User: The target is a PBP domain-containing protein from a Pseudomonadota bacterium, possibly one domain of a longer chain. The binder is a 79-residue minibinder.

Target sequence: MILSKHLSLFFLLLTLLSNRVEAADFVVVVNKENPIESLYKSEVKNIFLGKKIFWSDGHGIDVLLQTDGDVHRGFVLEILSKSPRQLSIYWLQELFSGKAMLPKEYPDDQSVKNEVAANPAAIGYIDILQLDDTVRGIQLK

Starting binder: SDDDREFFRELFELLREALKSGNEEMLAIIREIIELLEELSERIENGDITEEEVEEYEERIFELMEKLKELLERDKKKQ

The two are predicted to dock like this:
């Protein structure tokens, strides 16, 4: 009963976020040594769904997710057309079928910036207000 | 969202353990949980579900999670 109550709260929120309620103010970030300055939204979508796994120079793409938060919710809804729950189900299915490795999750913008700044293969997303000169912001076209 | 995060984190951990061990009973249970989650999510999004039906999904998922945890603990004790 108590755990059922927690699951009930869990699923009740799905109906509140079925549409693009609000575009989150996020920016996609890559390492400054990565020469890419822009990507199509569809390319970013394929990267974050594990469908595009290599940069054009042949290096593997290191996809960084955030654990939760408004930036995560906004990115996943706007770019992936999913709720955070739907994304979790997507990756459960991908892992279950053996098709892909799970992206690593980071708790906040700063931890994403730290990894992106240190990893030429990394791509992540952060609050646009947290963008600084340690990483490169990507223009979405 | 704290409840969502804890639920999925736990389920991901159980799936990784089931894959590592090759425990087919655990994998079958996880597949059923995933199918229920997909179905429930779709019906909620479409508005084609009652509160009573949501509770039925949640109870079934909870039962499967409990069985999965018991199987994992049994496997750990054998090691």
């Amino acid at each position: 009963m108590i755990l059922s109550k927690h699951l009930s709260l869990f699923f009740l929120l799905l109906t509140l976020l079925s549409n693009r309620v609000e575009a989150a103010d996020f920016v996609v970030v890559v390492n400054k040594e990565n020469p890419i300055e822009s990507l199509y939204k569809s390319e970013v979508k394929n990267i974050f769904l594990g469908k595009k796994i290599f940069w054009s120079d042949g290096h593997g793409i290191d996809v960084l997710l955030q654990t939760d938060g408004d930036v995560h919710r906004g990115f996943v809804l706007e770019i992936l057309s999913k709720s955070p729950r739907q994304l979790s189900i997507y990756w459960l299915q991908e892992l279950f079928s053996g098709k892909a490795m799970l992206p690593k999750e980071y708790p906040d913008d700063q931890s994403v910036k730290n990894e992106v700044a240190a990893n030429p293969a990394a791509i992540g997303y952060i609050d646009i207000l947290q963008l600084d000169d340690t990483v490169r912001g990507i223009q979405l076209k | 969202s704290d409840d969502d995060r804890e639920f999925f984190r736990e389920l991901f951990e159980l799936l990784r353990e089931a894959l590592k061990s090759g425990n087919e009973e655990m994998l079958a249970i996880i597949r059923e949980i995933i199918e229920l989650l997909e179905e429930l999510s779709e019906r909620i999004e479409n508005g084609d579900i009652t509160e009573e039906e949501v509770e039925e999904y949640e109870e079934r998922i909870f039962e499967l999670m409990e069985k999965l945890k018991e199987l994992l603990e049994r496997d750990k004790k054998k090691q």

Where is the site?

Advisor: It centers on a helical stretch of the target from Arg85 to Phe96, including the hydrophobic Ile89, Trp91, Leu92 and Leu95, with loop residues such as Asp68 and Leu102 nearby. All structures and binding outcomes here are computed, and none has been checked by experiment. Each candidate is compared with the incumbent, the best design so far.

User: What happens with F8Y and F12L in helix 1?

Advisor: The pair is strongly disfavored by the calculation. In the incumbent, binder Phe8 lies against target Arg85, Ser88, Ile89 and Leu92, and binder Phe12 against target Trp91, Leu92 and Leu102. The candidate has no reliable placement. An added hydroxyl or a lost ring may suit this largely nonpolar surface poorly.

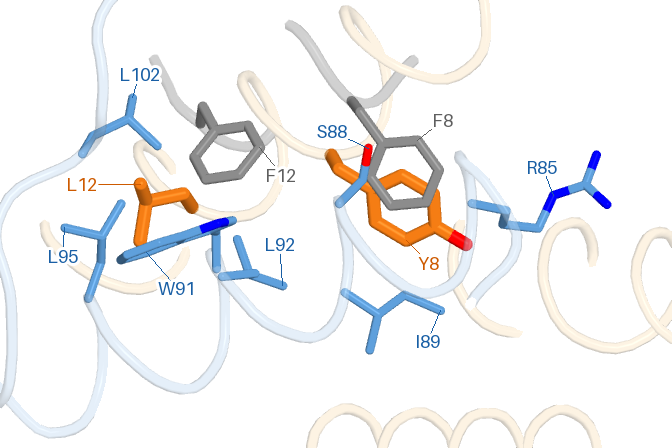
F8Y and F12L near target Arg85, Trp91 and Leu92, with old side chains gray, new ones orange and target residues blue. The close-ups each come from a single predicted structure, whose polar contacts are dashed; the discussion ignores those that don't recur across predictions.

User: How about D3Y, F8N, L37I and E38Q?

Advisor: The calculation strongly disfavors them. Binder Asp3 only grazes target His6, but Leu37 and Glu38 in helix 2 both meet target Ile89, as does binder Phe8. No dependable complex emerges. Putting polar asparagine against hydrophobic neighbors is one possible cost among these replacements.

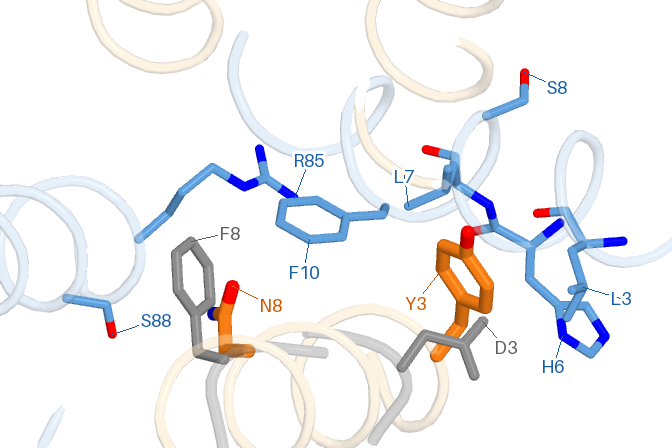
F8N and D3Y, overlaid on the incumbent's pose, near target His6, Arg85 and Ser88.

User: And L11M with I34W?

Advisor: This candidate is also heavily disfavored. Binder Leu11 and Ile34 converge on target Leu92 from different helices, with Ile34 also reaching target Phe96. Tryptophan may be too bulky there, though the new binding mode is too uncertain to show it.

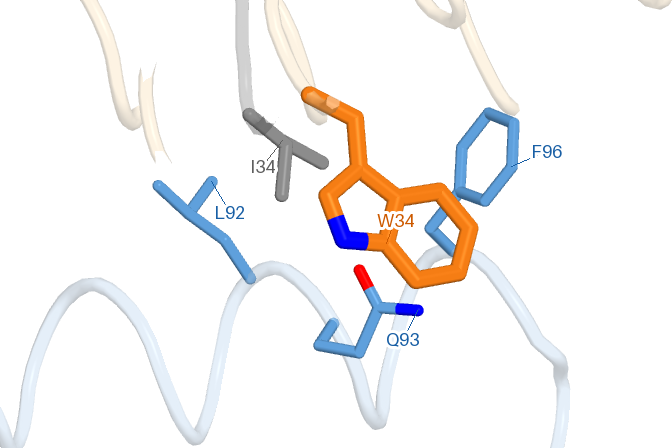
I34W, overlaid on the incumbent's pose, near target Leu92, Gln93 and Phe96.

User: What of L11I, F12S, I44V and E45Y?

Advisor: They are strongly disfavored, and the binder moves. Its Ile11 keeps target Leu92, but Ser12 only brushes Leu92 and Leu102 and loses Trp91. Binder Val44 trades target Phe11 and Thr15 for Leu16, while Tyr45 gives up a hydrogen bond to target Gln86. Both the lost aromatic packing and the lost bond could matter.

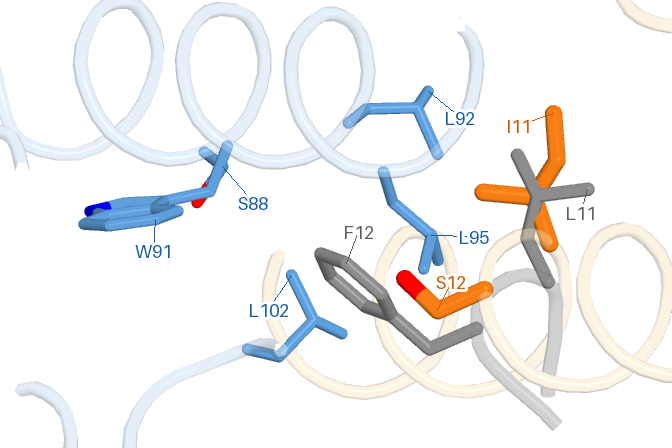
F12S and L11I beside target Trp91, Leu92 and Leu102.

User: Suppose F8Y comes with L27F, E58Q and F62L?

Advisor: The calculation disfavors that by a wide margin. Besides Phe8, it changes binder Leu27, next to target Phe96, and Glu58 and Phe62 in helix 3, which meet the target's N-terminal segment. With no trustworthy model of the new contacts, blame cannot be assigned.

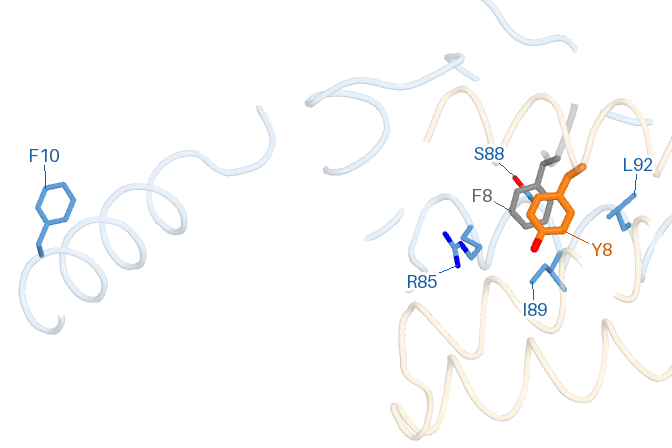
F8Y beside target Arg85, Ser88, Ile89 and Leu92.

User: What do I44N and E58P do?

Advisor: They are sharply disfavored, leaving the docking unresolved. Binder Ile44 rests against target Phe11 and Thr15, and binder Glu58 hydrogen-bonds to the backbone of target Ser8. Asparagine removes a hydrophobic side chain, while proline cannot make that bond and may distort helix 3.

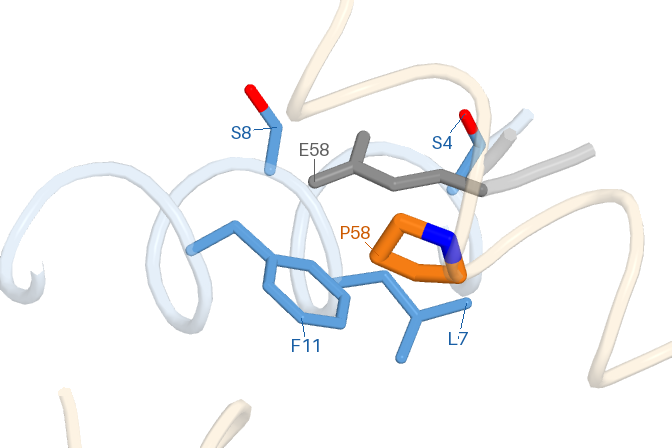
E58P, overlaid on the incumbent's pose, near target Leu7, Ser8 and Phe11.

User: How do D3M, R16K, E58Q and F62N fare?

Advisor: The set is strongly disfavored. Binder Lys16 meets target Leu95 and Leu102 more fully than arginine does, but positions 3, 58 and 62 lose touch with the target. The binder slides, gaining contacts around target Ile89 and Leu92 while its Leu15 leaves target Leu95 and Phe96, and its Leu27 leaves Phe96. Uncovering that hydrophobic patch may outweigh the gains.

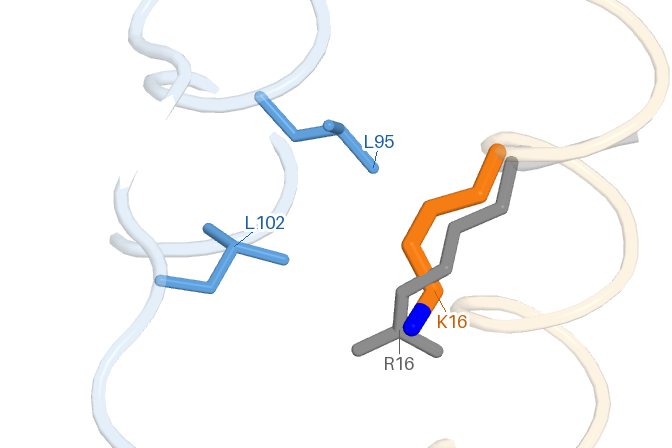
R16K beside target Leu95 and Leu102.

User: What about D4Y with L37Y?

Advisor: The calculation comes out heavily against it, with no credible bound arrangement. Tyrosine cannot reproduce the salt bridge from binder Asp4 to target Arg85, and at binder position 37 it may crowd target Ile89.

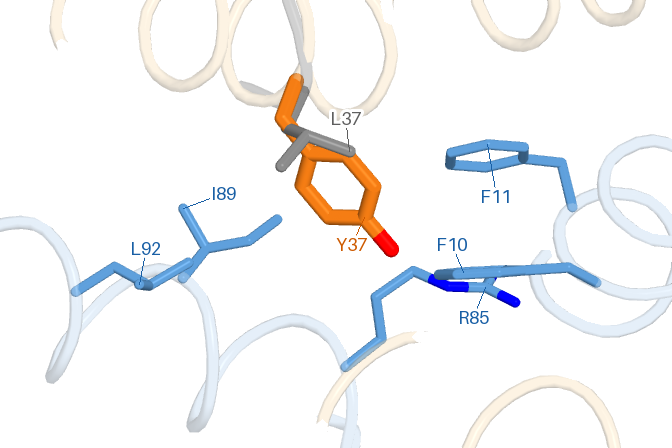
L37Y, overlaid on the incumbent's pose, near target Arg85, Ile89 and Leu92.

User: And D4E, R5M, L19F and E59D?

Advisor: These are strongly disfavored. Binder Glu4 keeps the bridge to target Arg85, though not the contact with target Phe10. Binder Met5 adds target Asp68 to Thr67, Phe19 adds target Phe96 to Leu95, and Asp59 loses a faint touch on target Ser4. These modest changes do not explain so large a drop.

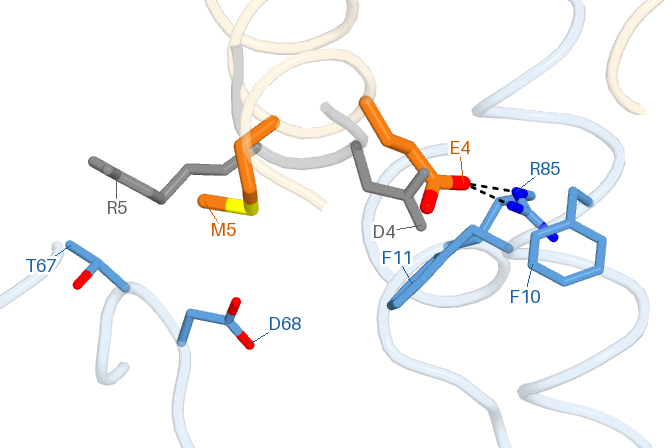
D4E and R5M near target Thr67, Asp68 and Arg85.

User: What comes of A18V and I30M?

Advisor: This pair is favored by the calculation and becomes the incumbent. Binder position 18 stays clear of the target, while Met30, like isoleucine, meets target Phe96. The binder resettles: its Leu15 gains target Leu92 and its Ile34 gains target Gln93, although Leu27 loosens from Phe96. Flexible methionine or bulkier valine may help seat the helices, but neither is tested alone.

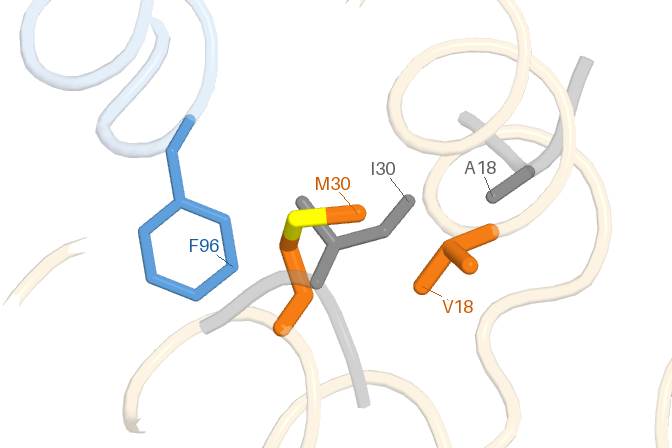
I30M and A18V, with target Phe96.

User: On that incumbent, what about E58Q and F62L?

Advisor: The calculation is indifferent, so they are not kept. By now binder Glu58 only skims the target's N-terminal segment, and binder Phe62 leans on target Lys5. Both contacts vanish as the binder repositions, suggesting that this design depends little on them.

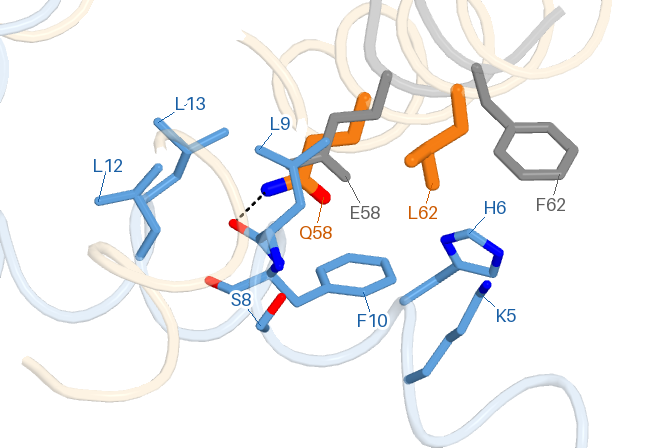
E58Q and F62L near target Lys5, Ser8, Leu9 and Leu12.

User: How about L19N, L27K, E38A and S41E?

Advisor: The calculation favors them, and all are carried into a new incumbent. Binder Ser41 hardly reaches the target, whereas Glu41 lies along target Gln86 and Ile89 and forms a salt bridge with Arg85. Binder Asn19 exchanges packing against target Leu95 for a hydrogen bond to its backbone, and Lys27 leans on target Phe96, presumably through its aliphatic stem. Binder Ala38 gives up a hydrogen bond to target Gln93. The new polar pairings plausibly outweigh that loss, though the binder also shifts and the credit cannot be divided.

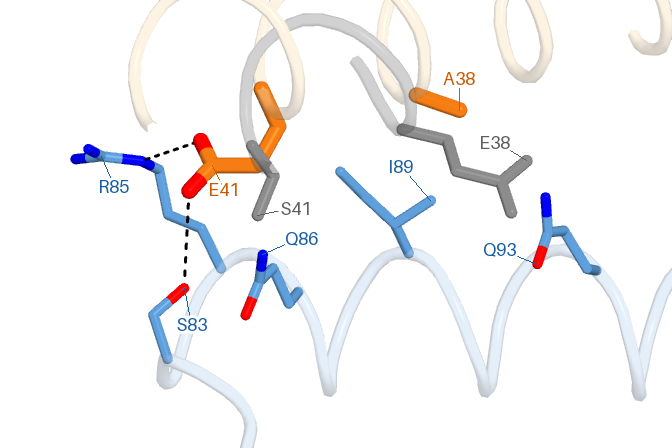
S41E and E38A near target Arg85, Gln86, Ile89 and Gln93.

User: What follows from F8V, L11A, L15N and E41D?

Advisor: The candidate is strongly disfavored. Binder Asp41 still bridges to target Arg85, but the binder shifts and helix 1 loses coverage. Its Val8 retains only target Arg85, Ala11 scarcely reaches target Leu92, and Asn15 loses target Leu95. A polar amide against target Leu92 and Phe96 may be costly, as may the shorter acid.

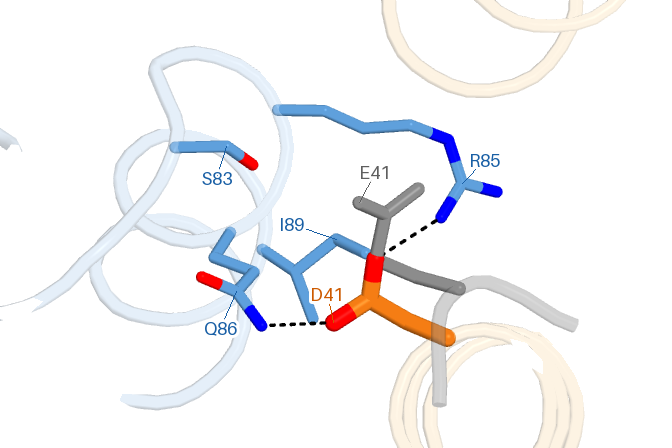
E41D beside target Arg85, Gln86 and Ile89.

User: And D4Q with L11H?

Advisor: That is heavily disfavored too, and the placement becomes uncertain. Binder Gln4 lacks the charge to pair with target Arg85, and His11 brings a polar ring to the spot facing target Leu92. Either could be responsible.

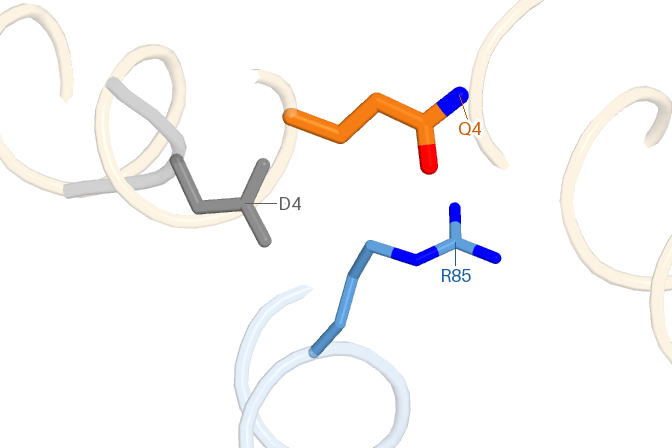
D4Q beside target Arg85.

User: What about S1M, D4E, L15M and E51G?

Advisor: They are plainly disfavored, though not drastically. Binder Glu4 and Met15 keep their predecessors' partners, Met1 just brushes target Asp68 and Arg73, and position 51 remains away from the target. Binder Glu41 gains a hydrogen bond to target Gln86, but Ile34 loses target Leu92. That loss, or glycine weakening helix 3, might account for the result.

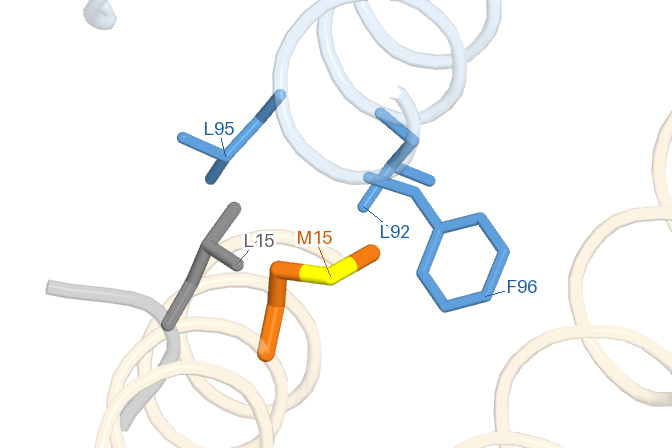
L15M beside target Leu92, Leu95 and Phe96.

User: How do F7M, F8I, L11A and L15A compare?

Advisor: The calculation finds them about even with the incumbent, which stays. Binder position 7 makes no lasting contact, Ile8 keeps only target Arg85, Ala11 still meets target Leu92, and Ala15 keeps only target Phe96. Meanwhile binder Val18 and Asn19 reach Phe96, and Glu45 hydrogen-bonds to target Ser83, perhaps compensating. So smaller nonpolar residues can be tolerated here, at least in this combination.

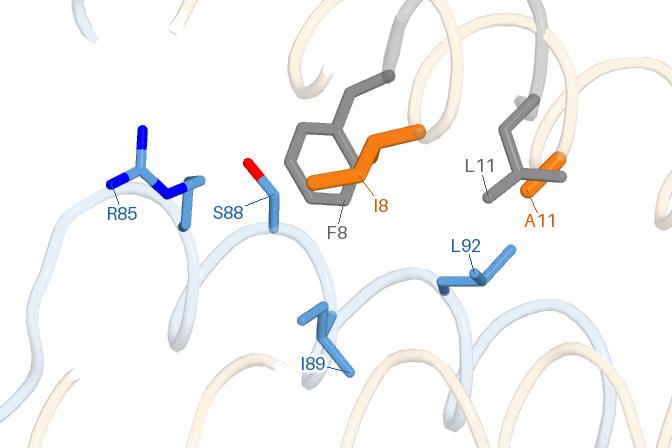
F8I and L11A near target Arg85, Ile89 and Leu92.

User: What of R5M, F12Y, R31K and L37F?

Advisor: They are strongly disfavored, with no convincing fit to the target. Methionine cannot keep the salt bridge that binder Arg5 now makes with target Asp68. Binder Phe12 nestles among target Trp91, Leu92, Leu95 and Leu102, where a hydroxyl may be unwelcome. Packing from binder Arg31 to target Phe96 and from Leu37 to target Ile89 is also at stake.

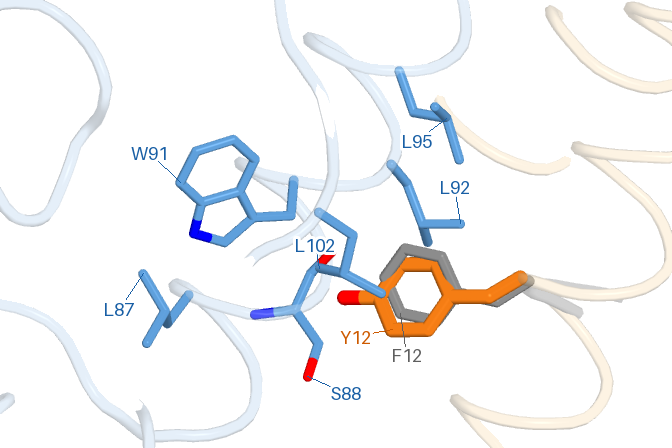
F12Y, overlaid on the incumbent's pose, near target Trp91, Leu92, Leu95 and Leu102.

User: And F12L with L37M?

Advisor: The calculation strongly disfavors the pair. Binder Met37 still meets target Ile89, but Leu12 keeps only target Leu102, losing Ser88, Trp91, Leu92 and Leu95. The binder moves, and its Ile34 leaves target Leu92, while Arg5 gains target Thr67 and Asn19 gains target Phe96. Leucine probably fills the ring's space too poorly.

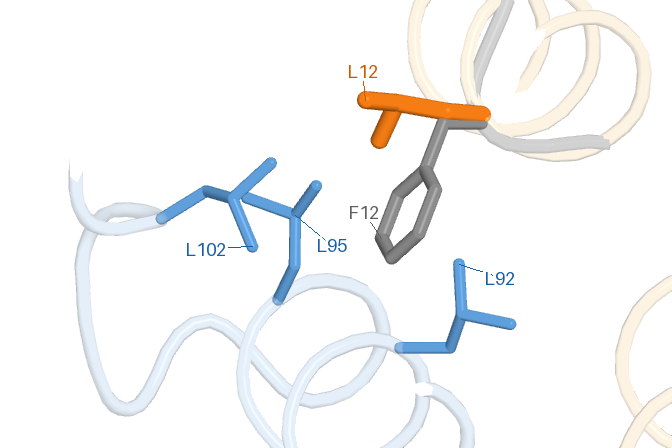
F12L, with the old binder overlaid on the new pose, near target Leu92, Leu95 and Leu102.

User: Which design comes out best overall?

Advisor: The one carrying A18V, L19N, L27K, I30M, E38A and S41E. It is favored over the start, and its interface is predicted with confidence.

Final binder: SDDDREFFRELFELLREVNKSGNEEMKAIMREIIELLAELEERIENGDITEEEVEEYEERIFELMEKLKELLERDKKKQ

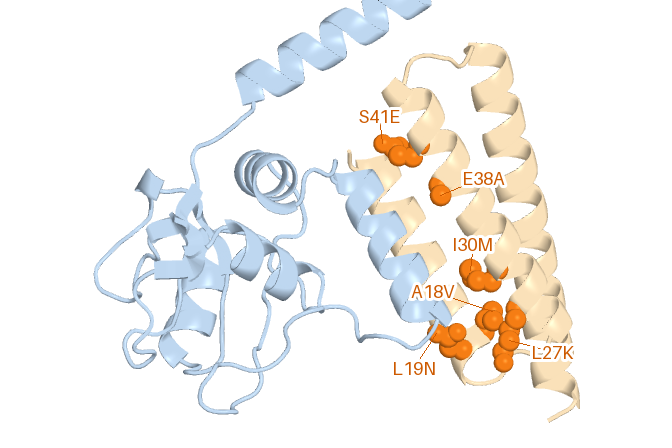
The whole final complex, with the target pale blue, the binder pale orange and side chains that differ from the start as orange spheres.

User: What does this target want from a binder?

Advisor: The predictions favor hydrophobic coverage of target Ile89, Trp91, Leu92, Leu95 and Phe96 by helices 1 and 2. On the binder, that means Phe12, Leu37, and Met30 and Ile34 facing target Phe96. Every candidate altering position 12 or 37 is disfavored, though always alongside other replacements. Binder positions 8, 11 and 15 appear to need nonpolar side chains, with some freedom in size.

Around that core, the favored design has acids at binder positions 4 and 41 for target Arg85, Arg5 for target Asp68, Asn19 for the backbone of target Leu95, and Glu45 for target Gln86. The stems of binder Lys27 and Arg31 help cover target Phe96, while helix 3 contacts seem dispensable. The predictions argue against polar groups in the hydrophobic core, bulky aromatics at binder positions 34 and 37, and removing the negative charge at position 4.